# Reshaping a nanobody against Q9P4D8

The surface this nanobody covers on its target, UniProt entry Q9P4D8, is mostly helical, with hydrophobic side chains scattered among charged ones. The binder, a single antibody domain of 121 residues, meets it with its three CDR loops and part of its framework.

Target sequence: MDFMKPETVLDLGNIRDALVRMEDTIIFNFIERSQFYASPSVYKVNQFPIPNFDGSFLDWLLSQHERIHSQVRRYDAPDEVPFFPNVLEKTFLPKINYPSVLASYADEINVNKEILKIYTSEIVPGIAAGSGEQEDNLGSCAMADIECLQSLSRRIHFGRFVAEAKFISEGDKIVDLIKKRDVEGIEALITNAEVEKRILDRLLEKGRAYGTDPTLKFTQHIQSKVKPEVIVKIYKDFVIPLTKKVEVDYLLRRLEDEEDDDATQKSGGYVDRFLSSGLY

Starting binder: QVQLVETGGGLVQPGGSLRLSCTASGFTFSDYDMNWVRQAPGKGLEWLSSIYSSGSTISYADSVKGRFTISRDNAKNTLYLQMNSLQPDDTAVYFCARIEYSSGWVEFDYWGQGTQVTVSS

In silico complex, binder last:
């Protein structure tokens, strides 16, 4: 999918291919994070004496990554959503004007605070090698955490693209529900129990395959660090529900854009609007 | 129940053309986006093209872009694939599948039995 070509972004094959790749990336990142202990000091607020910063070691490291990556246009891309919008800086590269594919408010749909909380409190304890500290690997552990968080964020917020595709396909049904502010009706329309079961069944199969594939393991004697059932539970309890929340939040506001979809020219992505406002 | 039946496959020479049809029953065809998928011998599934329920937007895989044309007739509950400039590597079983957008996913929830296309001199 090419974000400079709107016809490729809402292409149903491209959407499905992207979702499949994001699923594989999440599984792989969980397996890599599972090599480390839980290391709760990584997530403890003010555990380390970081100058001029109030937060955890992970918070600091992720915020610095996002600040640097914003300077090279990462958060100008429509599929990237920052955990720390207030640290983003203007790019020193030539500005890219992506065609508008999503609604103008799409970058206001941001559940990364919830993702971060669930990741540290529920996901890490479920996938870690053990419950203790691993003080000689804190940096490497936090880097693996960043990969997990960013892949989770991308997968969950990709619900905005699925929601837009559904709005284009089934707009007449959705418009009435939006006008009524029928949250439960919208959630029911975007929910399919058989689809959810197929997602979970595929994850179970992939988790087994990655856990037993010799090309993914350093030695043939190492058992999988992450049980496939844990990956399934994370999707069932957190990834799927948060994705549906993103879809509902996106659709509830979709009629705000109808008058301006074809006529409005946007100046830039999330970073450009954030920096121009000066508020945060 | 939901049924999808593909027809129009057969043997054709390289550079030839075929038109596939997929007749739908057991659901409101005009409510659903549809696609074409193929499986070459000993290979995985390959997505080819999708069409919106209205017929207003068409998308293609790079491998078939410019050669294949997807269309639909909602009054006849029928999906079509016009295949031109066929090559031997287009040899496959061709399936139509229904698209479901739900739970943050795009799923192909019902499939036909497939129709064989063989491109050979």
């Amino acid at each position: 999918m090419d974000f400079m070509k709107p016809e490729t972004v809402l292409d149903l094959g491209n959407i499905r291919d992207a979702l499949v790749r994001m699923e594989d990336t999440i599984i792989f990142n969980f397996i890599e994070r599972s090599q480390f202990y839980a290391s709760p000091s990584v997530y403890k607020v003010n555990q380390f004496p970081i100058p001029n910063f109030d937060g955890s070691f992970l918070d600091w490291l992720l915020s610095q990554h996002e600040r640097i990556h914003s300077q090279v246009r990462r958060y100008d891309a429509p599929d990237e959503v920052p955990f720390f919008p207030n640290v983003l800086e203007k790019t020193f590269l030539p500005k890219i004007n992506y065609p508008s594919v999503l609604a103008s408010y799409a970058d206001e749909i941001n559940v990364n605070k919830e993702i971060l909380k669930i990741y540290t409190s529920e996901i890490v304890p479920g996938i870690a090698a053990g419950s203790g500290e691993q003080e000689d690997n804190l940096g490497s552990c936090a880097m693996a955490d960043i990969e997990c968080l960013q892949s989770l964020s991308r997968r969950i917020h990709f619900g905005r693209f699925v929601a837009e595709a559904k709005f284009i396909s089934e707009g007449d049904k959705i418009v009435d529900l939006i006008k009524k502010r029928d949250v439960e009706g919208i959630e029911a329309l975007i929910t399919n129990a058989e689809v959810e079961k197929r997602i979970l069944d595929r994850l179970l199969e992939k988790g087994r395959a990655y856990g037993t594939d010799p090309t993914l393991k350093f030695t043939q004697h190492i058992q999988s660090k992450v049980k496939p059932e844990v990956i399934v539970k994370i999707y069932k309890d957190f990834v799927i529900p948060l994705t549906k929340k993103v879809e509902v939040d996106y659709l509830l506001r979709r009629l705000e854009d109808e008058e301006d979809d074809d006529a409005t020219q946007k100046s830039g992505g999330y970073v450009d609007r954030f920096l121009s406002s000066g508020l945060y | 129940q939901v049924q999808l039946v593909e027809t129009g496959g057969g043997l054709v020479q390289p550079g030839g053309s075929l038109r596939l049809s997929c007749t739908a029953s057991g659901f409101t065809f005009s409510d659903y986006d549809m696609n074409w998928v193929r499986q070459a011998p000993g290979k995985g599934l390959e997505w080819l093209s999708s069409i919106y329920s209205s017929g207003s937007t068409i998308s293609y895989a790079d491998s078939v872009k410019g050669r294949f044309t997807i269309s639909r007739d909602n009054a006849k509950n029928t999906l079509y694939l016009q295949m031109n400039s066929l090559q031997p590597d287009d040899t496959a079983v061709y399936f139509c599948a229904r698209i479901e957008y739900s739970s943050g996913w795009v799923e192909f929830d019902y499939w036909g039995q497939g129709t064989q296309v063989t491109v050979s001199s």

All structures and effects described here are computed, not measured. Each round makes one or more swaps in the parent sequence, the best binder so far. Residues are numbered sequentially along each chain, not by an antibody scheme.

## Round 1: E100L

Here's what E100L does to this binder: it lowers predicted affinity. The CDR3 glutamate only grazes target K166, N192 and V195. Leucine may suit that largely polar neighborhood poorly, but the variant cannot be placed reliably enough to tell. The parent sequence stays.

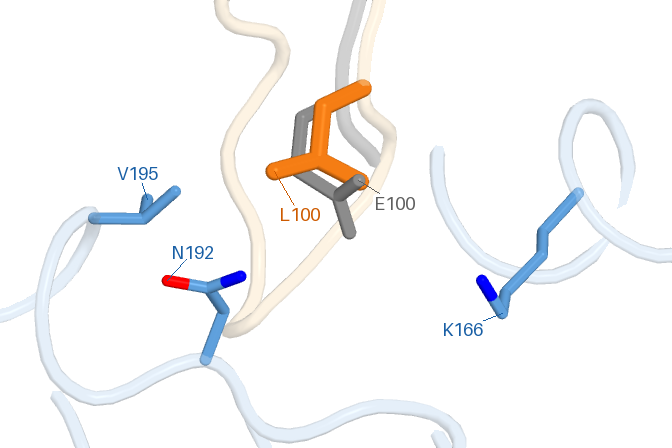
E100L near target K166, N192 and V195, with the old side chain gray, the new one orange and target residues blue. Only one of the repeated predictions is pictured each time, with dashes for its possible hydrogen bonds; the text follows the consensus of the predictions, so the two can differ.

## Round 2: S50Y

Predicted affinity after S50Y: about unchanged. Serine and tyrosine both rest against target L12 from this CDR2 position. Some packing appears elsewhere, while binder S59 loses its hydrogen bond to target D11. The swap is dropped.

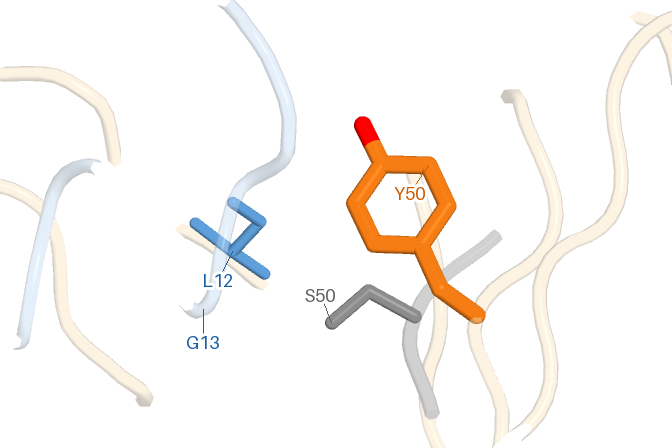
S50Y beside target L12 and G13.

## Round 3: Y101W, W105Y and V106I

With Y101W, W105Y and V106I in CDR3, modelled association seems to hold. Binder W101 reaches target V162 but gives up S169 and a backbone hydrogen bond to K166. Binder Y105 trades hydrophobic contacts for a hydrogen bond to target E23, and binder I106 adds target L12. Gains and losses may cancel, and none of the swaps is kept.

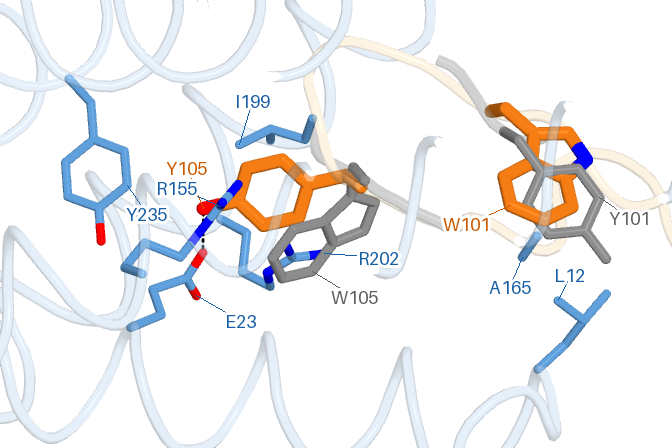
W105Y and Y101W among target L12, E23, R155, A165 and I199.

## Round 4: T57I

The prediction for T57I: improved binding. This CDR2 threonine has no lasting partner, whereas isoleucine leans on target V271, and binder Y52 gains contact with target L12. Extra hydrophobic burial plausibly helps. This becomes the parent sequence.

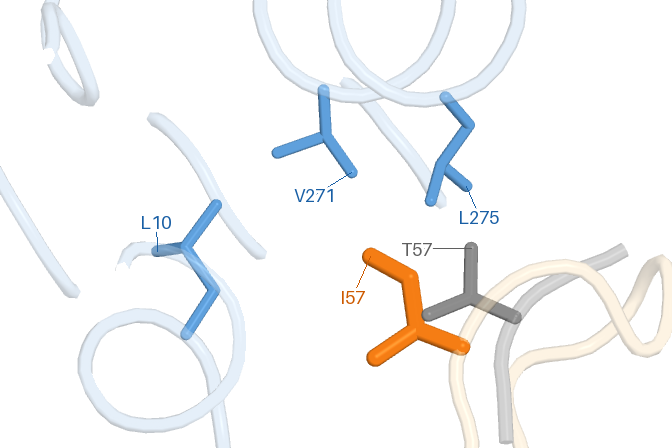
T57I with target L10, V271 and L275.

## Round 5: I57T and V106I

Here's what I57T and V106I do together: they raise predicted affinity. Binder position 57 lets go of target V271. At 106, valine only brushes target I15, R16 and L19 in this parent, while isoleucine nestles against L12, I15 and V162.

Both swaps carry forward, leaving V106I as the only difference from the start. Its extra carbon probably fills this hydrophobic spot better, a benefit the companion swaps in round 3 may have masked.

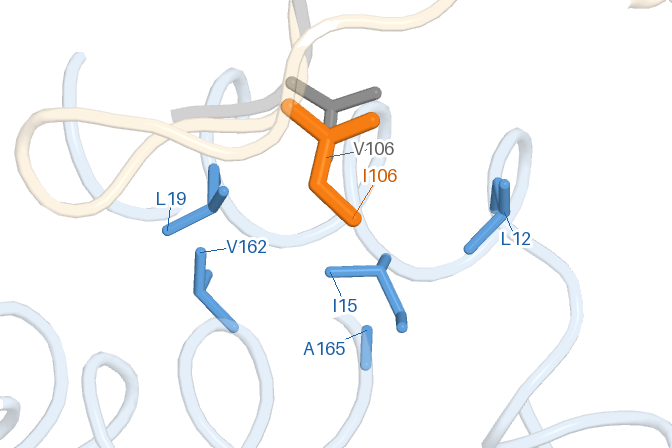
V106I among target L12, I15, L19, V162 and A165.

## Round 6: S54E

Expected affinity after S54E: essentially unchanged. Neither serine nor glutamate finds a steady partner from this CDR2 position, so the added charge seems to have little to act on. Serine stays.

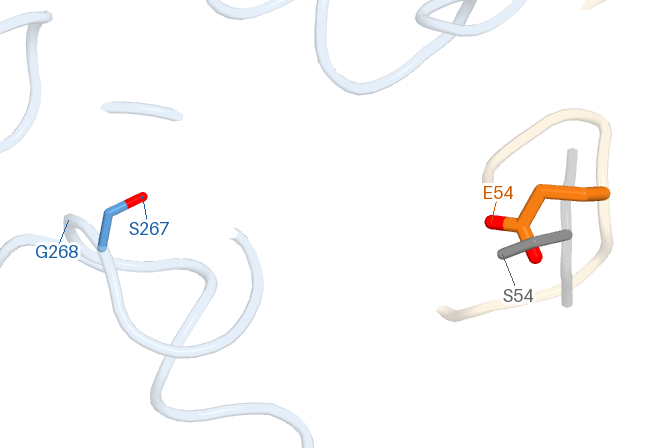
S54E with target S267 and G268.

## Round 7: I58T

With I58T, modelled association seems to deteriorate. The CDR2 isoleucine presses against target L12, and the smaller, more polar threonine loses touch. That missing hydrophobic contact is a likely cause, and the swap is discarded.

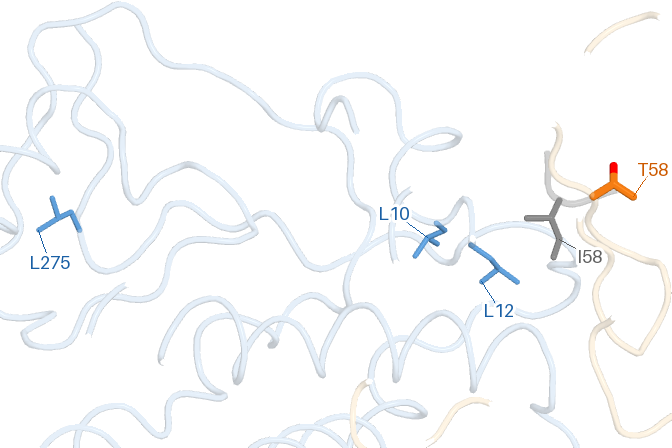
I58T near target L10, L12 and L275.

## Round 8: S56G, S59T and W105Y

The computed result for S56G, S59T and W105Y: improved binding. Glycine gives up serine's hydrogen bond to target D272. Binder T59 keeps the hydrogen bond to target D11 and, with an added methyl group, also touches E7 and L10. Binder Y105 loses target V20, V195 and R202 but meets R155 and hydrogen-bonds to E23.

The whole binder also shifts, with its framework W47 now hydrogen-bonding to target D17. No single swap can take the credit, and all three enter the parent sequence.

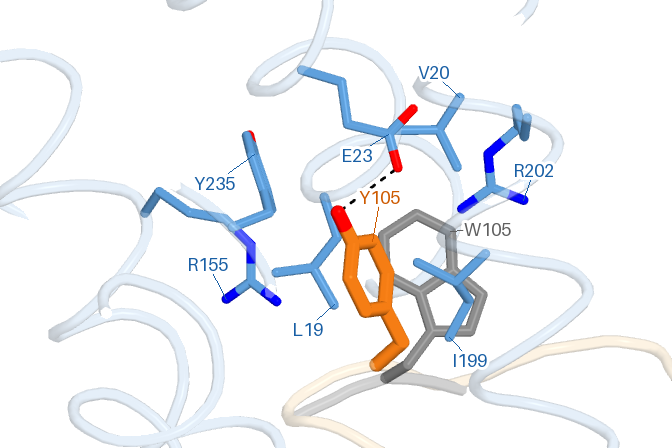
W105Y surrounded by target L19, V20, E23, R155, I199 and R202.

## Round 9: Y110D

Here's what Y110D does: it sharply lowers predicted affinity. The tyrosine only skims target R198, and the aspartate variant has no dependable placement, so contacts don't explain the drop. Perhaps the ring supports the shape of CDR3. Tyrosine stays.

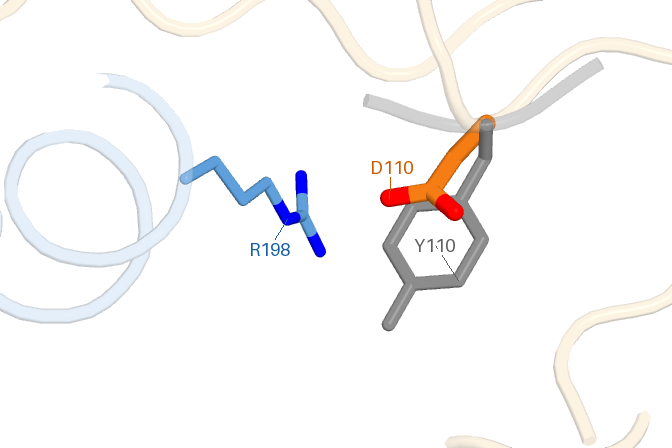
Y110D beside target R198.

## Round 10: G56S

Predicted affinity after G56S: about the same. Neither residue holds on to the target here, which suggests glycine is not essential to the gain in round 8. The parent sequence keeps G56.

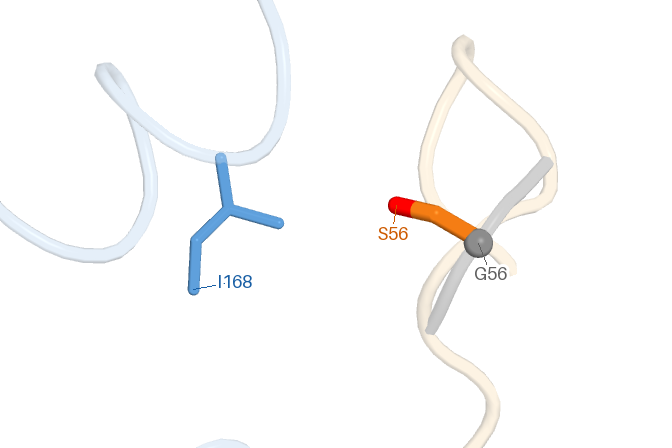
G56S with target I168.

## Round 11: S54E and Y105W

With S54E and Y105W, modelled association seems to improve slightly. Binder E54 settles against target I168, which serine hardly reached. Tryptophan gives up the hydrogen bond to target E23 and contact with R155, but its larger ring recovers V20 and R202. Both swaps are kept, though their shares of the small gain can't be separated.

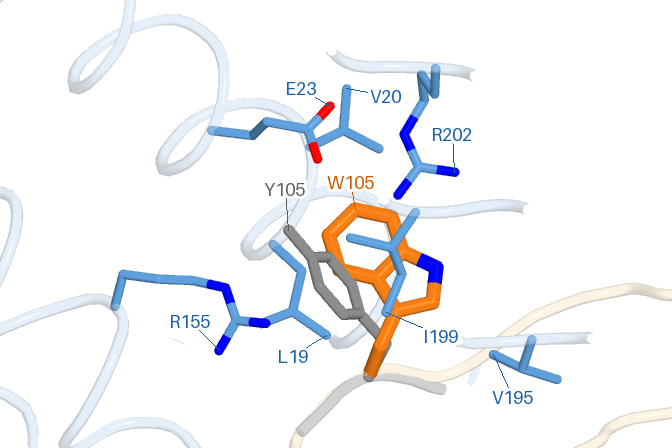
Y105W among target L19, V20, E23, R155, I199 and R202.

## Round 12: N35T

The prediction for N35T: severely impaired binding. The CDR1 asparagine lightly touches target L12 and G13, and threonine makes no lasting contact. Meanwhile binder W47 loses hydrogen bonds to target G13 and D17, and binder D33 leaves target L12. Asparagine may therefore help position its neighbors. The swap is dropped.

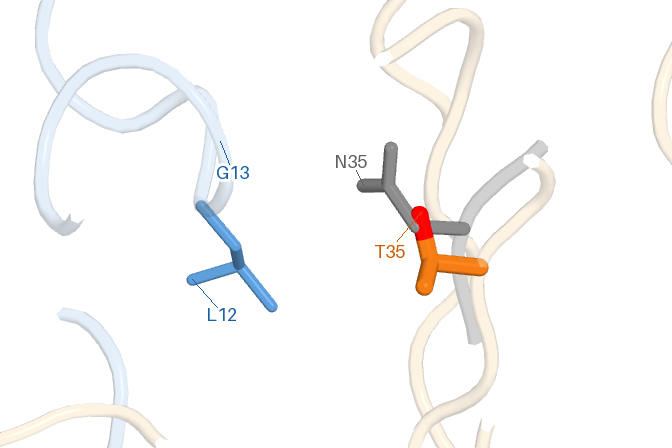
N35T near target L12 and G13.

## Round 13: E54S, G56S and S102T

Here's what E54S, G56S and S102T do: they greatly lower expected affinity. Binder position 54 loses target I168, while binder S56 gains a hydrogen bond to target D272. In CDR3, T102 picks up target I190 but loses V195 and the hydrogen bond to the N192 backbone. Its branched side chain may fit awkwardly, though the blame can't be pinned on one swap. None is kept.

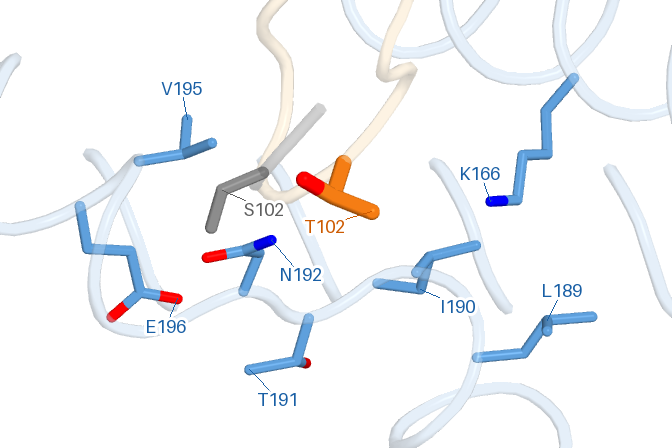
S102T alongside target I190, T191, N192 and V195.

## Round 14: W105E

Computed affinity after W105E: much reduced. Glutamate forms salt bridges with target R155 and R202, but abandons L19 and V20 and sits near the negatively charged E23. Lost hydrophobic burial and charge repulsion probably outweigh the new ion pairs. Tryptophan stays.

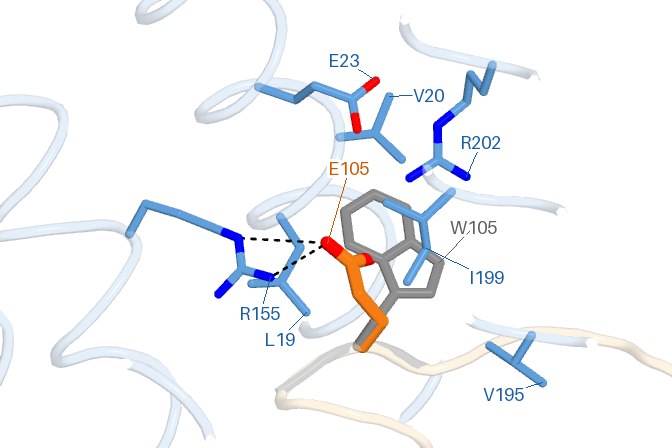
W105E amid target L19, V20, E23, R155 and R202.

## The final design

The best design comes from round 11. It differs from the start by S54E, S56G, S59T and V106I, and is predicted to bind far better, with a confidently modelled interface.

Final binder: QVQLVETGGGLVQPGGSLRLSCTASGFTFSDYDMNWVRQAPGKGLEWLSSIYSEGGTITYADSVKGRFTISRDNAKNTLYLQMNSLQPDDTAVYFCARIEYSSGWIEFDYWGQGTQVTVSS

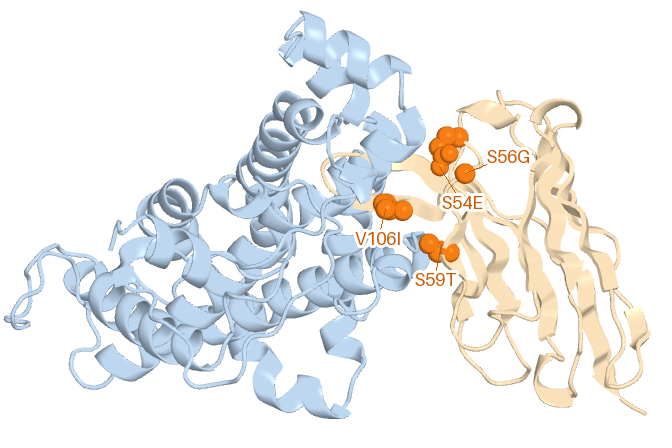
The final complex, with the target pale blue, the binder pale orange and side chains that differ from the start as orange spheres.

## What this target wants

The predictions favor a CDR3 that covers the target's hydrophobic side chains: an aromatic ring at binder position 105 against target L19 and I199, and isoleucine at 106 against target I15. Polar contacts surround them. Binder S102, S103 and G104 hydrogen-bond to target N192, E196 and E247 respectively, and binder E107 pairs with target R16, R198 and R202.

The other anchor is the target stretch around L12, held by binder D33, W47, S50, Y52 and T59. Here the favored designs combine aromatic packing with small hydrogen-bonding side chains, and keep isoleucine at binder position 58. Binder positions 54 and 56 tolerate the swaps tried there singly.

The predictions argue against an acid at binder position 105 or 110, leucine at 100 and threonine at 35 or 58, with less certain evidence against threonine at 102. They also favor caution with residues that seem idle: binder N35, E100 and Y110 scarcely touch the target when swapped, yet each replacement costs predicted affinity.